The site on this target, a SUI1 domain-containing protein from Pseudobdellovibrionaceae, mixes exposed hydrophobic side chains with charged ones, spread over short helices and loops. A binder has to cover the greasy patches while leaving the neighboring polar groups either paired or in water. Here a 92-residue helical minibinder is altered step by step, each variant being compared with the working design, the best so far. Every structure and outcome described comes from computation, and none has been measured.

Target sequence: MSNTRTVYSTDPKDKVNCPECKRNFTDCKCMKQDLVDMSKVTVVLRLEKNGRGGKTVTIIEKLPRNETYLKELCREIKAKCASGGTHRLTKDQAVIEIQGDKLDVIKKILTQKLIKFKGF

Starting binder: SNLMELVWENVSEEERRRILRLVRRMSRKDRKKLLEMLEERMGDSEELRDAIKALGDPSVSEERKIELVAMHLAYAAKRNPVFRRRLKRMIQ

A model of the two together, with the target as the first chain:
């Protein structure tokens, strides 16, 4: 079978470009930086109480060491939990902290994202 | 059953249509390059290697090749929120 009869060779195939860097989608450096290898990731979940009030914080540890990944995952979890939260990427830590006991919601999110987890 | 196919079936019909449209606009060379980039950056798998092989197989229909690429994009986006955000912007 031949596809040499592409009457639409001038169609906008060449317009599949990254909106940020303007390069072809598959040549985009932004795309390569966005790709995080999740195959060996197993995050760790725990609860922590902080301060005099004993307020509960849900901690997600052992996340990939990629600032953009942490920021975007944190944003999604905060939205779905309707909670405050933050991420930290330090020499020794790659974590997300969510205010409250949100373990059940976070487990559902991680399961839906096919992210392995343990703890608790 | 095939986890990638289950992910694909659970993507909304609208999103599946948009991902398929994106892949149809890509050249055959770019489709292969995309799968190879996923293999290099997100970890190889037998399913991904089989898909790359299928792209060069004349017995596999063009429509099936497009679907395989789209399924792997959706699977990658399911696992990676940074990639998911980028893909959603590309398919708008």
């Amino acid at each position: 079978m031949s596809n040499t009869r592409t009457v639409y060779s001038t169609d906008p195939k060449d317009k599949v470009n990254c909106p940020e860097c303007k390069r072809n989608f598959t040549d985009c450096k932004c795309m390569k930086q966005d790709l995080v290898d999740m195959s060996k990731v197993t995050v760790v979940l725990r609860l922590e109480k902080n301060g005099r009030g004993g307020k509960t914080v849900t901690i997600i540890e052992k996340l990939p060491r990629n600032e953009t990944y942490l920021k975007e995952l944190c944003r999604e979890i905060k939205a779905k939990c309707a909670s405050g939260g933050t991420h930290r990427l330090t020499k020794d830590q790659a974590v997300i902290e969510i205010q409250g006991d949100k373990l059940d919601v976070i487990k559902k999110i991680l399961t839906q994202k096919l992210i392995k987890f343990k703890g608790f | 059953s095939n986890l990638m196919e289950l992910v694909w079936e659970n993507v909304s019909e609208e999103e599946r249509r948009r991902i398929l449209r994106l892949v149809r606009r890509m050249s055959r060379k770019d489709r292969k390059k995309l799968l190879e980039m996923l293999e290099e950056r997100m970890g190889d798998s037998e399913e991904l290697r089989d898909a790359i092989k299928a792209l060069g197989d004349p017995s596999v229909s063009e429509e099936r090749k497009i679907e395989l690429v789209a399924m792997h994009l959706a699977y990658a986006a399911k696992r990676n929120p940074v990639f998911r955000r980028r893909l959603k912007r590309m398919i708008q």

## Step 1: Asp30Glu

Asp30, in the binder's third helix, hydrogen-bonds to the target's Asn24 and Thr26. Lengthening it with Asp30Glu leaves predicted binding about level, and the substitution is not kept. Glutamate retains the bond to Asn24 and rests against Thr26 without bonding to it, so either acid seems to serve.

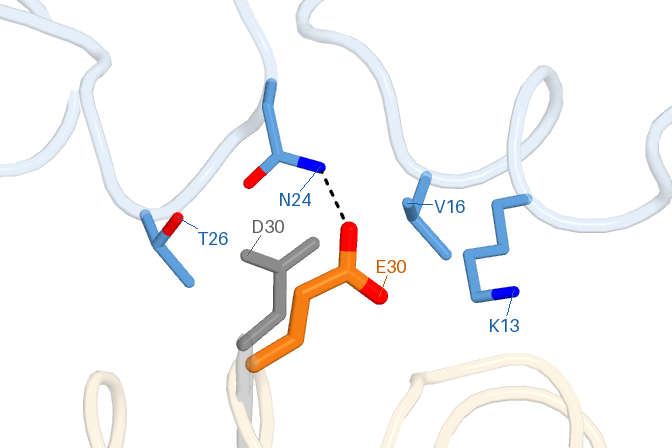
Asp30Glu near the target's Asn24 and Thr26, with the old side chain gray, the new one orange and target residues blue. Throughout, dashed lines are the polar contacts of just the one model drawn; some don't hold up in repeat predictions, and the text doesn't count them.

## Step 2: Arg24Leu, Arg41Asn and Lys78Gly

The binder's Arg24 grazes target Lys13; Arg41 lies against target Leu35 and shares a backbone hydrogen bond with Asp37; Lys78 touches target Gln112 and Leu114, bonding to the former's backbone. Together the substitutions give a predicted loss and are dropped. Asn41 keeps only the Leu35 contact, while Leu24 and Gly78 contribute almost none. The thinner interface may be responsible, but no single substitution can be blamed.

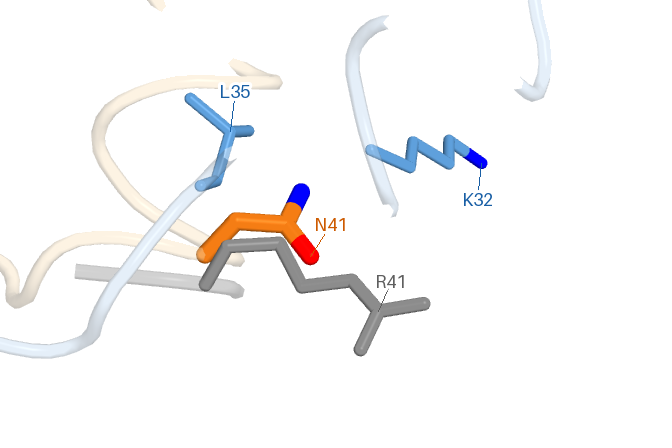
Arg41Asn beside the target's Lys32 and Leu35.

## Step 3: Met37Asn

Met37, in the binder's third helix, covers the target's Met31, Lys32 and Leu35. Met37Asn makes no appreciable predicted difference and is set aside. The shorter asparagine only skims these residues, though new contacts with target Val36 and Met38 elsewhere may compensate.

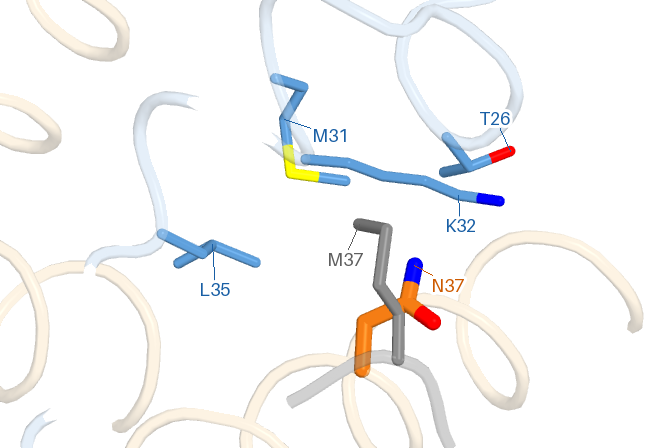
Met37Asn among the target's Thr26, Met31, Lys32 and Leu35.

## Step 4: Arg25Glu

Arg25, in the binder's second helix, leans on target Val16. Predicted binding holds steady when its charge is reversed, and arginine stays. Glu25 merely brushes the target's Lys13 and Lys15, suggesting a peripheral position where charge matters little.

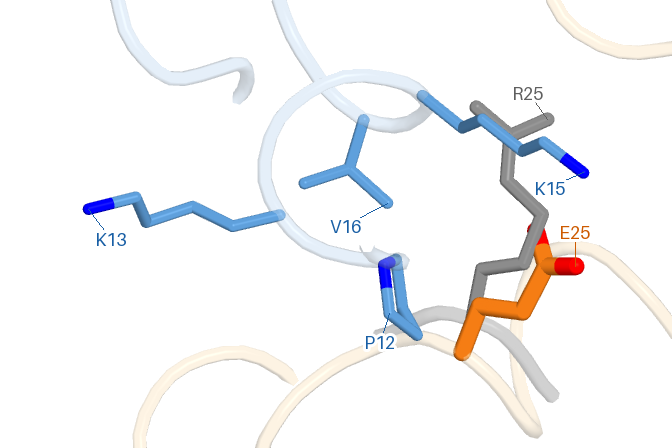
Arg25Glu near the target's Lys13, Lys15 and Val16.

## Step 5: Val82Ile

Val82, early in the binder's sixth helix, sits against the target's Asp34, Thr68, Tyr69 and Glu72. Adding one carbon brings a predicted loss, so valine remains. The variant cannot be placed reliably on the target, leaving no contacts to interpret; crowding is one possibility.

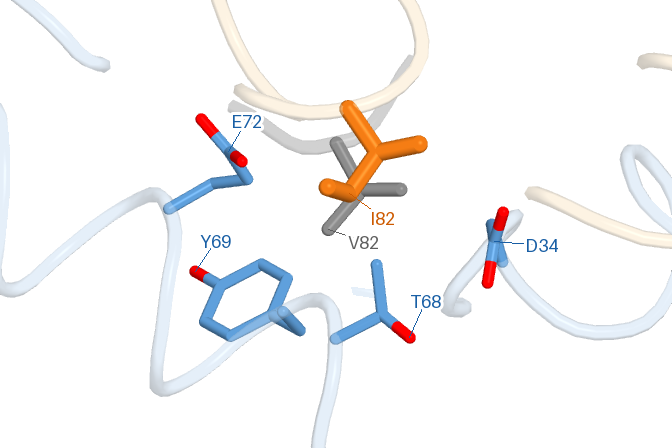
Val82Ile with the target's Asp34, Thr68, Tyr69 and Glu72.

## Step 6: Lys78Leu, Arg79Gln and Met90Leu

In the binder's fifth helix, Lys78 meets target Gln112 and Leu114, and Arg79 meets target Met38 and Leu114. Met90, in the sixth, touches the target's Cys18, Pro19 and Phe25. The result is a large predicted gain, and all three substitutions enter the working design.

Leu78 now lies against target Lys113 and Leu114, Gln79 hydrogen-bonds to the Leu114 backbone, and Leu90 contacts target Val16 and Phe25. The binder's Glu40 also forms a salt bridge with target Lys32. Removing two positive charges near a target lysine and matching leucines to nonpolar surface could both help, but the credit belongs to the set.

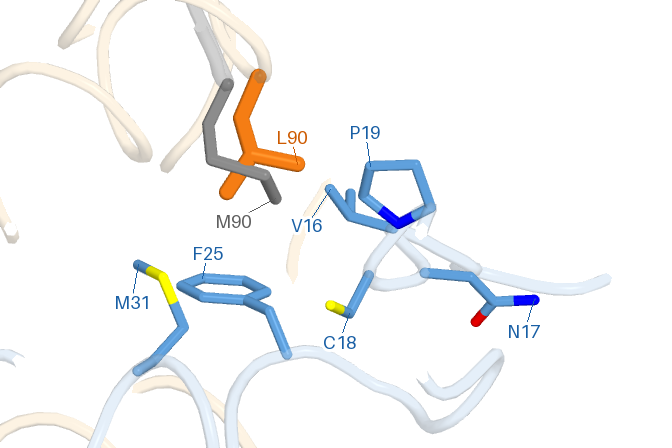
Met90Leu near the target's Val16, Cys18, Pro19 and Phe25.

## Step 7: Leu38Glu

The binder's Leu38, in the third helix, rests on target Leu35. A large predicted loss follows Leu38Glu, which is discarded. No dependable complex emerges. A carboxylate here would probably give up water without finding a partner, and might also disturb the binder's own packing.

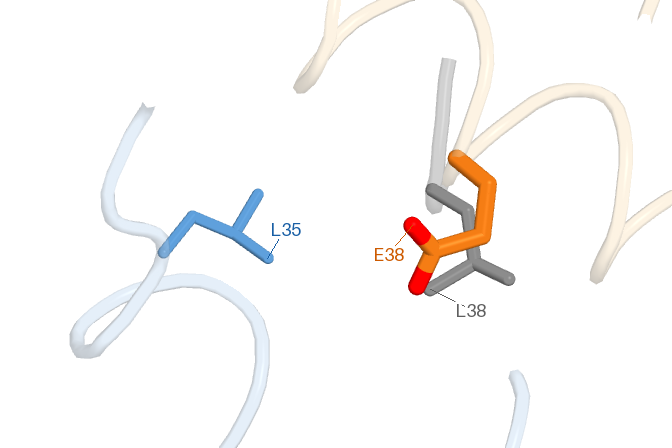
Leu38Glu beside the target's Leu35.

## Step 8: Val82Gly

The binder's Val82 now contacts target Asp34, Thr68 and Glu72. Removing its side chain yields a predicted gain, and Gly82 is carried forward. Glycine scarcely reaches those residues. Taken with the isoleucine result, this suggests that nonpolar bulk is unwelcome between the two acids, enough to outweigh glycine's usual cost in a helix.

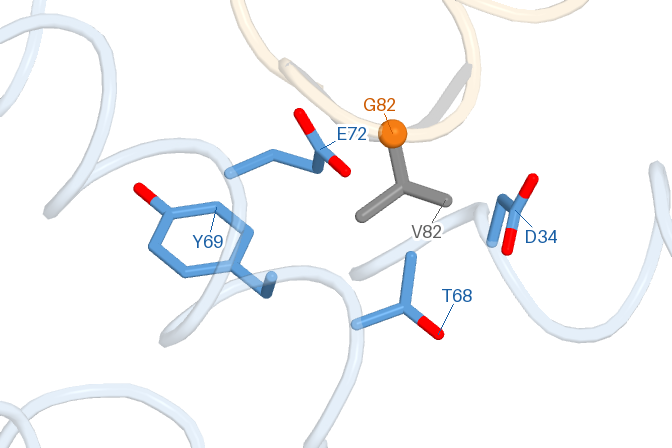
Val82Gly with the target's Asp34, Thr68 and Glu72.

## Step 9: Arg86Val

Arg86, in the binder's sixth helix, forms salt bridges with target Glu20 and Asp34 and lies along Cys30 and Met31. Valine produces a predicted loss and is not adopted. Of those contacts only Met31 survives, so the likely cost is the removal of a long, positive side chain that serves both acids.

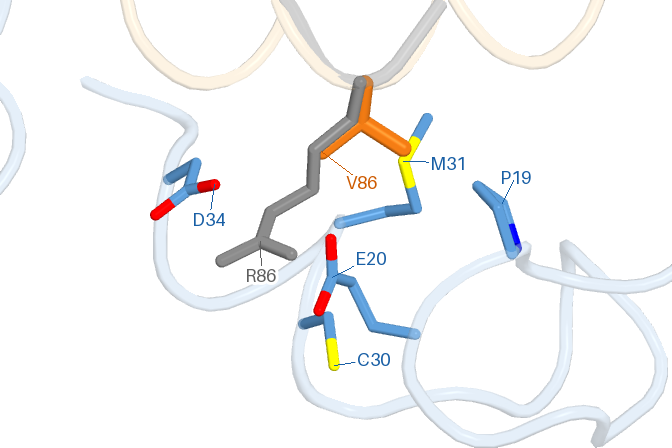
Arg86Val among the target's Glu20, Cys30, Met31 and Asp34.

## Step 10: Arg25Tyr, Leu78Met and Phe83His

The binder's Arg25 currently bonds to the backbone of target Pro12, Leu78 touches target Lys113 and Leu114, and Phe83 covers target Met31 and Leu35. The combination suffers a large predicted loss and is abandoned. Its position on the target is too uncertain to read. Polar histidine on a hydrophobic patch is a plausible cause, but the other substitutions cannot be cleared.

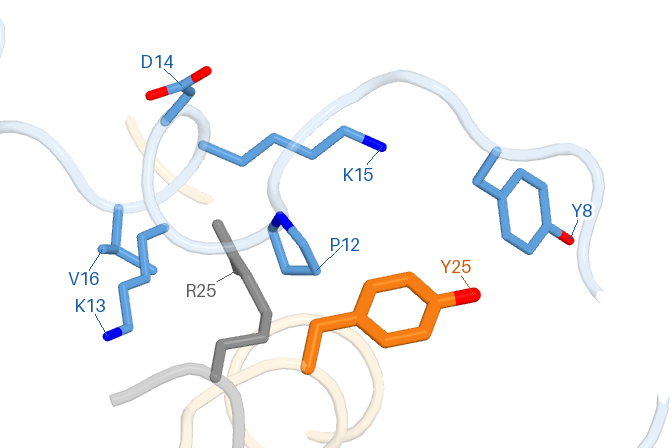
Arg25Tyr near the target's Pro12, Lys13, Asp14 and Val16.

## Step 11: Asp30Glu

In the present working design, Asp30 hydrogen-bonds only to target Asn24. With glutamate the prediction is again essentially unchanged, and aspartate stays. Glu30 keeps the bond and adds some contact with Asn24, apparently too little to matter.

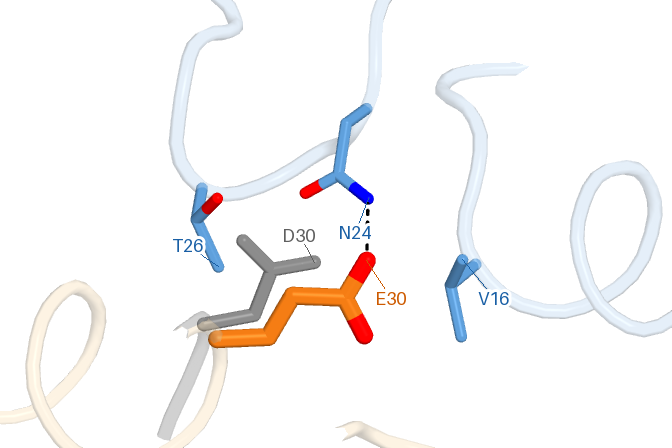
Asp30Glu beside the target's Asn24 and Thr26.

## Step 12: Met37Asn and Gly82Val

The binder's Met37 touches target Lys32 and Leu35, while Gly82 is only just within reach of target Asp34, Thr68 and Glu72. The pair registers a predicted loss and is not retained. Asn37 bonds to the backbone of target Thr26 and touches Met31, and Val82 presses on its former neighbors. Step 8 makes the restored valine the likelier culprit.

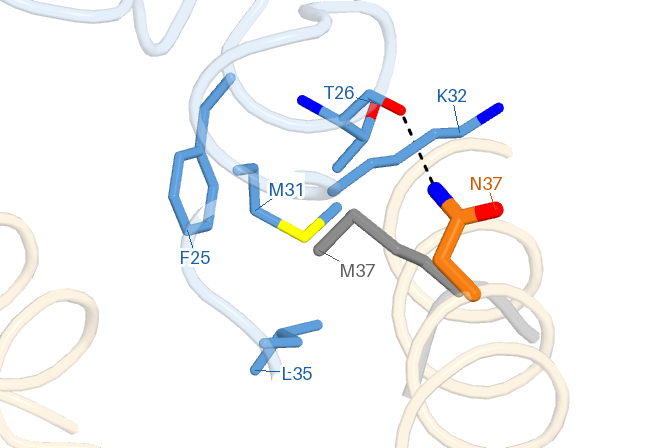
Met37Asn near the target's Thr26, Met31, Lys32 and Leu35.

## Step 13: Glu40Leu, Ala76Ile and Phe83Tyr

The binder's Glu40 and Ala76 make glancing contact with target Lys32 and Leu35, respectively, and Phe83 sits on target Met31 and Leu35. Here the predicted loss is large, and none of the three is kept. Leu40 has no lasting contact, Ile76 still hardly reaches Leu35, and Tyr83 adds target Phe25, which the binder's Leu22 and Met26 release. A buried hydroxyl or crowding by isoleucine could be at fault; the contacts do not decide.

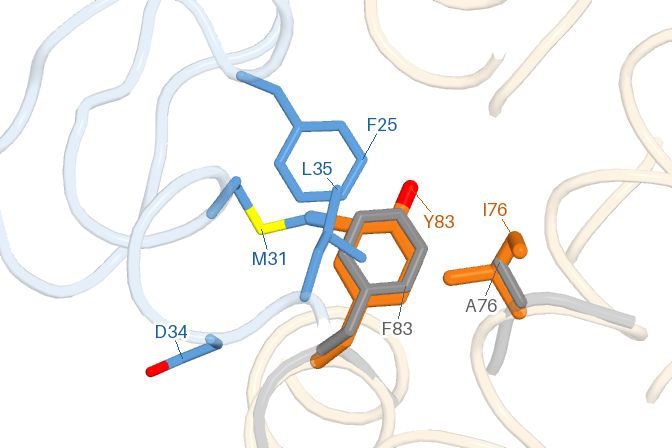
Phe83Tyr and Ala76Ile with the target's Phe25, Met31, Asp34 and Leu35.

## Step 14: Leu3Glu

Leu3, in the binder's first helix, touches target Leu114. Leu3Glu is neutral in the prediction and goes no further. Glutamate maintains the contact, perhaps through its methylene groups while its charge stays in water, an option that position 38 may lack.

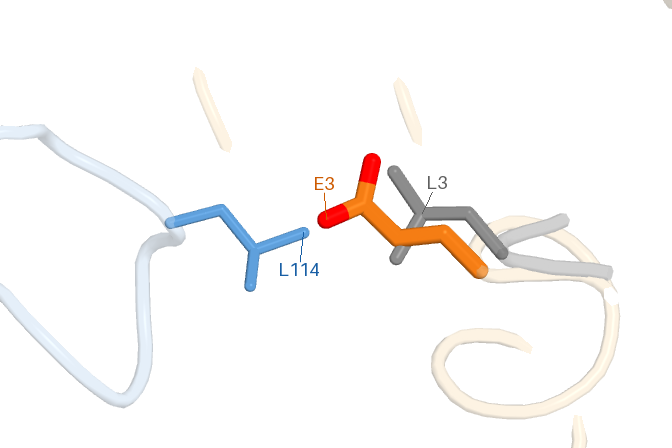
Leu3Glu beside the target's Leu114.

## Step 15: Met37Asn

The binder's Met37 still lies against target Lys32 and Leu35. On its own, Met37Asn now delivers a predicted gain and joins the working design. Asparagine touches target Met31 and hydrogen-bonds to Asp27 and the Thr26 backbone, although the binder's Lys33 loses its salt bridge to Asp27.

These hydrogen bonds, absent in step 3, probably explain the difference: an amide pays off when the surrounding interface brings partners within reach. The result also ties the predicted loss in step 12 to Val82.

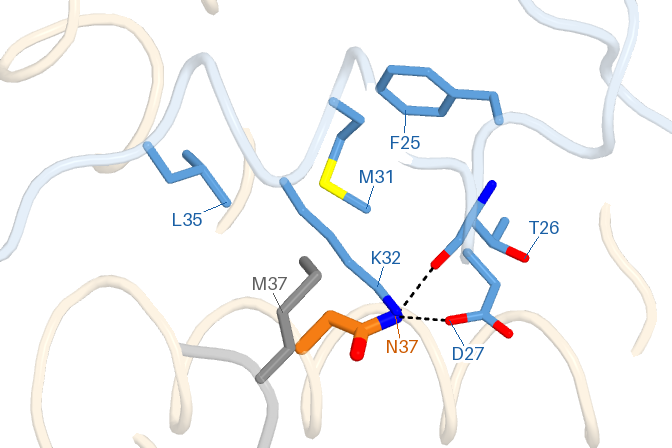
Met37Asn with the target's Thr26, Asp27 and Met31.

## Step 16: Leu34Met

Leu34, in the binder's third helix, contacts target Thr26. Neither a predicted gain nor a loss comes of Leu34Met, so leucine remains. Methionine also reaches target Phe25 and Met31, but the binder's Asn37 loses its bond to target Asp27, and the effects may cancel.

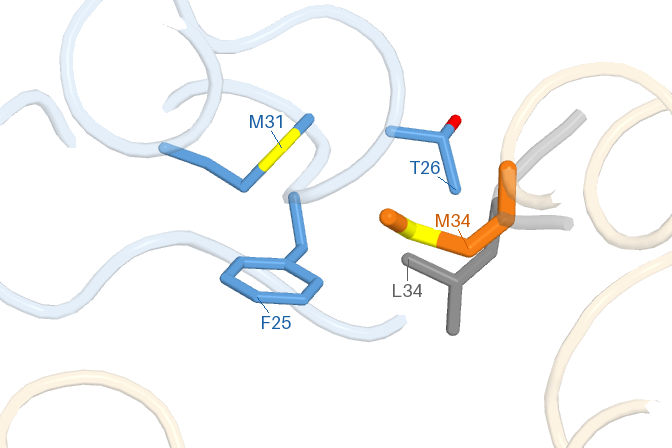
Leu34Met near the target's Phe25, Thr26 and Met31.

## Step 17: Asp30Glu and Asn80Tyr

The binder's Asp30 bonds to target Asn24 and touches Thr26. Asn80, in the loop between the fifth and sixth helices, touches target Leu35 and bonds to the Val36 backbone. A predicted gain results, and both substitutions are adopted.

Glu30 behaves much as aspartate did. Tyr80 preserves the backbone bond while spreading across the target's Leu35, Val36, Met38 and Tyr69, a largely nonpolar surface suited to an aromatic ring. Since Asp30Glu was neutral twice, tyrosine is the likelier source, though it is never tested alone.

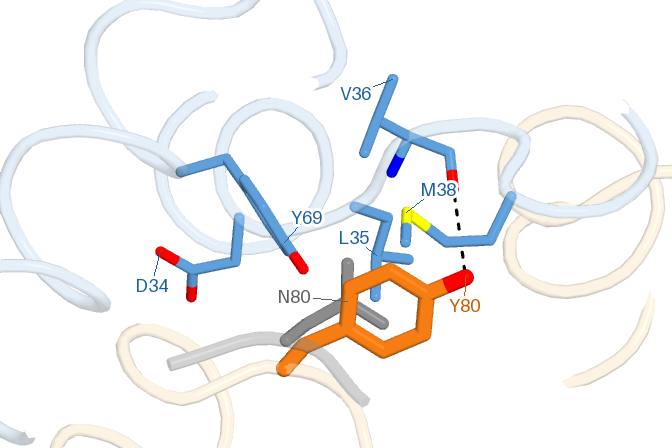
Asn80Tyr among the target's Leu35, Val36, Met38 and Tyr69.

## Step 18: Lys33Asn

Lys33, in the binder's third helix, rests against target Asp27. Lys33Asn leaves the prediction about where it was, and lysine stays. Asparagine only brushes target Thr26; with its salt bridge already gone, the lysine seems to have had little to lose.

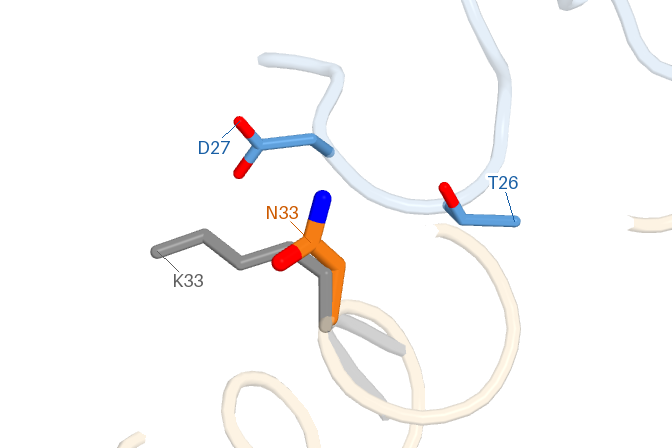
Lys33Asn beside the target's Thr26 and Asp27.

## Step 19: Leu22Val, Glu30Ser and Asn37His

The binder's Leu22 touches target Val16, Glu30 bonds to target Asn24, and Asn37 bonds to target Asp27 and the Thr26 backbone. Replacing all three incurs a large predicted loss, and the working design stands. Val22 still meets Val16, Ser30 bonds to target Asp14 instead, and His37 keeps the Thr26 bond but loses Asp27. A disrupted polar network is a reasonable explanation, with each substitution's share unknown.

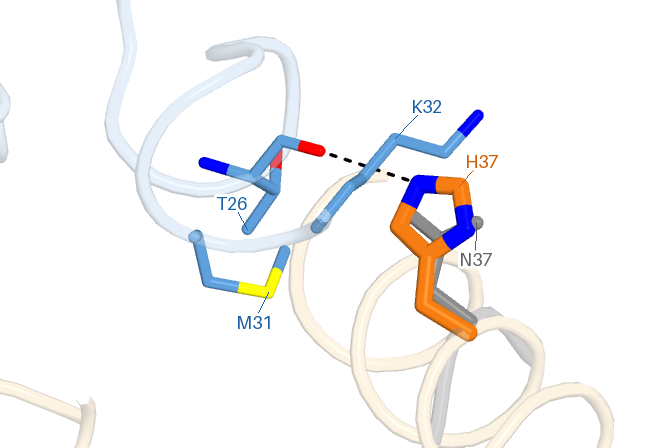
Asn37His near the target's Thr26, Met31 and Lys32, with the old binder superposed on the new pose.

## The final design

The best design overall is that of step 17, a large predicted gain over the start with a confidently modelled interface. It carries Asp30Glu, Met37Asn, Lys78Leu, Arg79Gln, Asn80Tyr, Val82Gly and Met90Leu.

Final binder: SNLMELVWENVSEEERRRILRLVRRMSRKERKKLLENLEERMGDSEELRDAIKALGDPSVSEERKIELVAMHLAYAALQYPGFRRRLKRLIQ

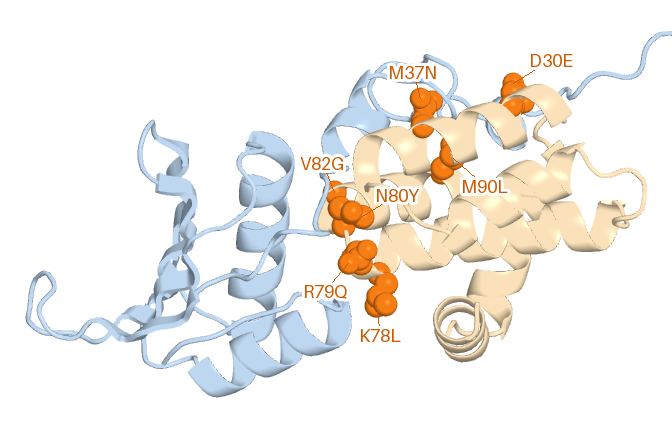
The final complex, with the target pale blue, the binder pale orange and side chains that differ from the start as orange spheres.

## What this target asks of a binder

The predictions favor hydrophobic cover for the target's Phe25, Met31, Leu35 and Leu114, supplied by the binder's Leu38, Leu78, Tyr80, Phe83 and Leu90. Of these, only Leu38 is tested alone. Around that cover they favor specific polar partners: Arg86 between target Glu20 and Asp34, Asn37 where it can reach target Thr26 and Asp27, and either acid at binder position 30 facing target Asn24. Position 82 does best as glycine, while positions 3, 25, 33 and 34 tolerate the single substitutions tried.

The predictions disfavor a negative charge at binder position 38, branched bulk at 82 and a short nonpolar residue at 86. More polar rings at 83 also warrant caution, although they appear only alongside other substitutions.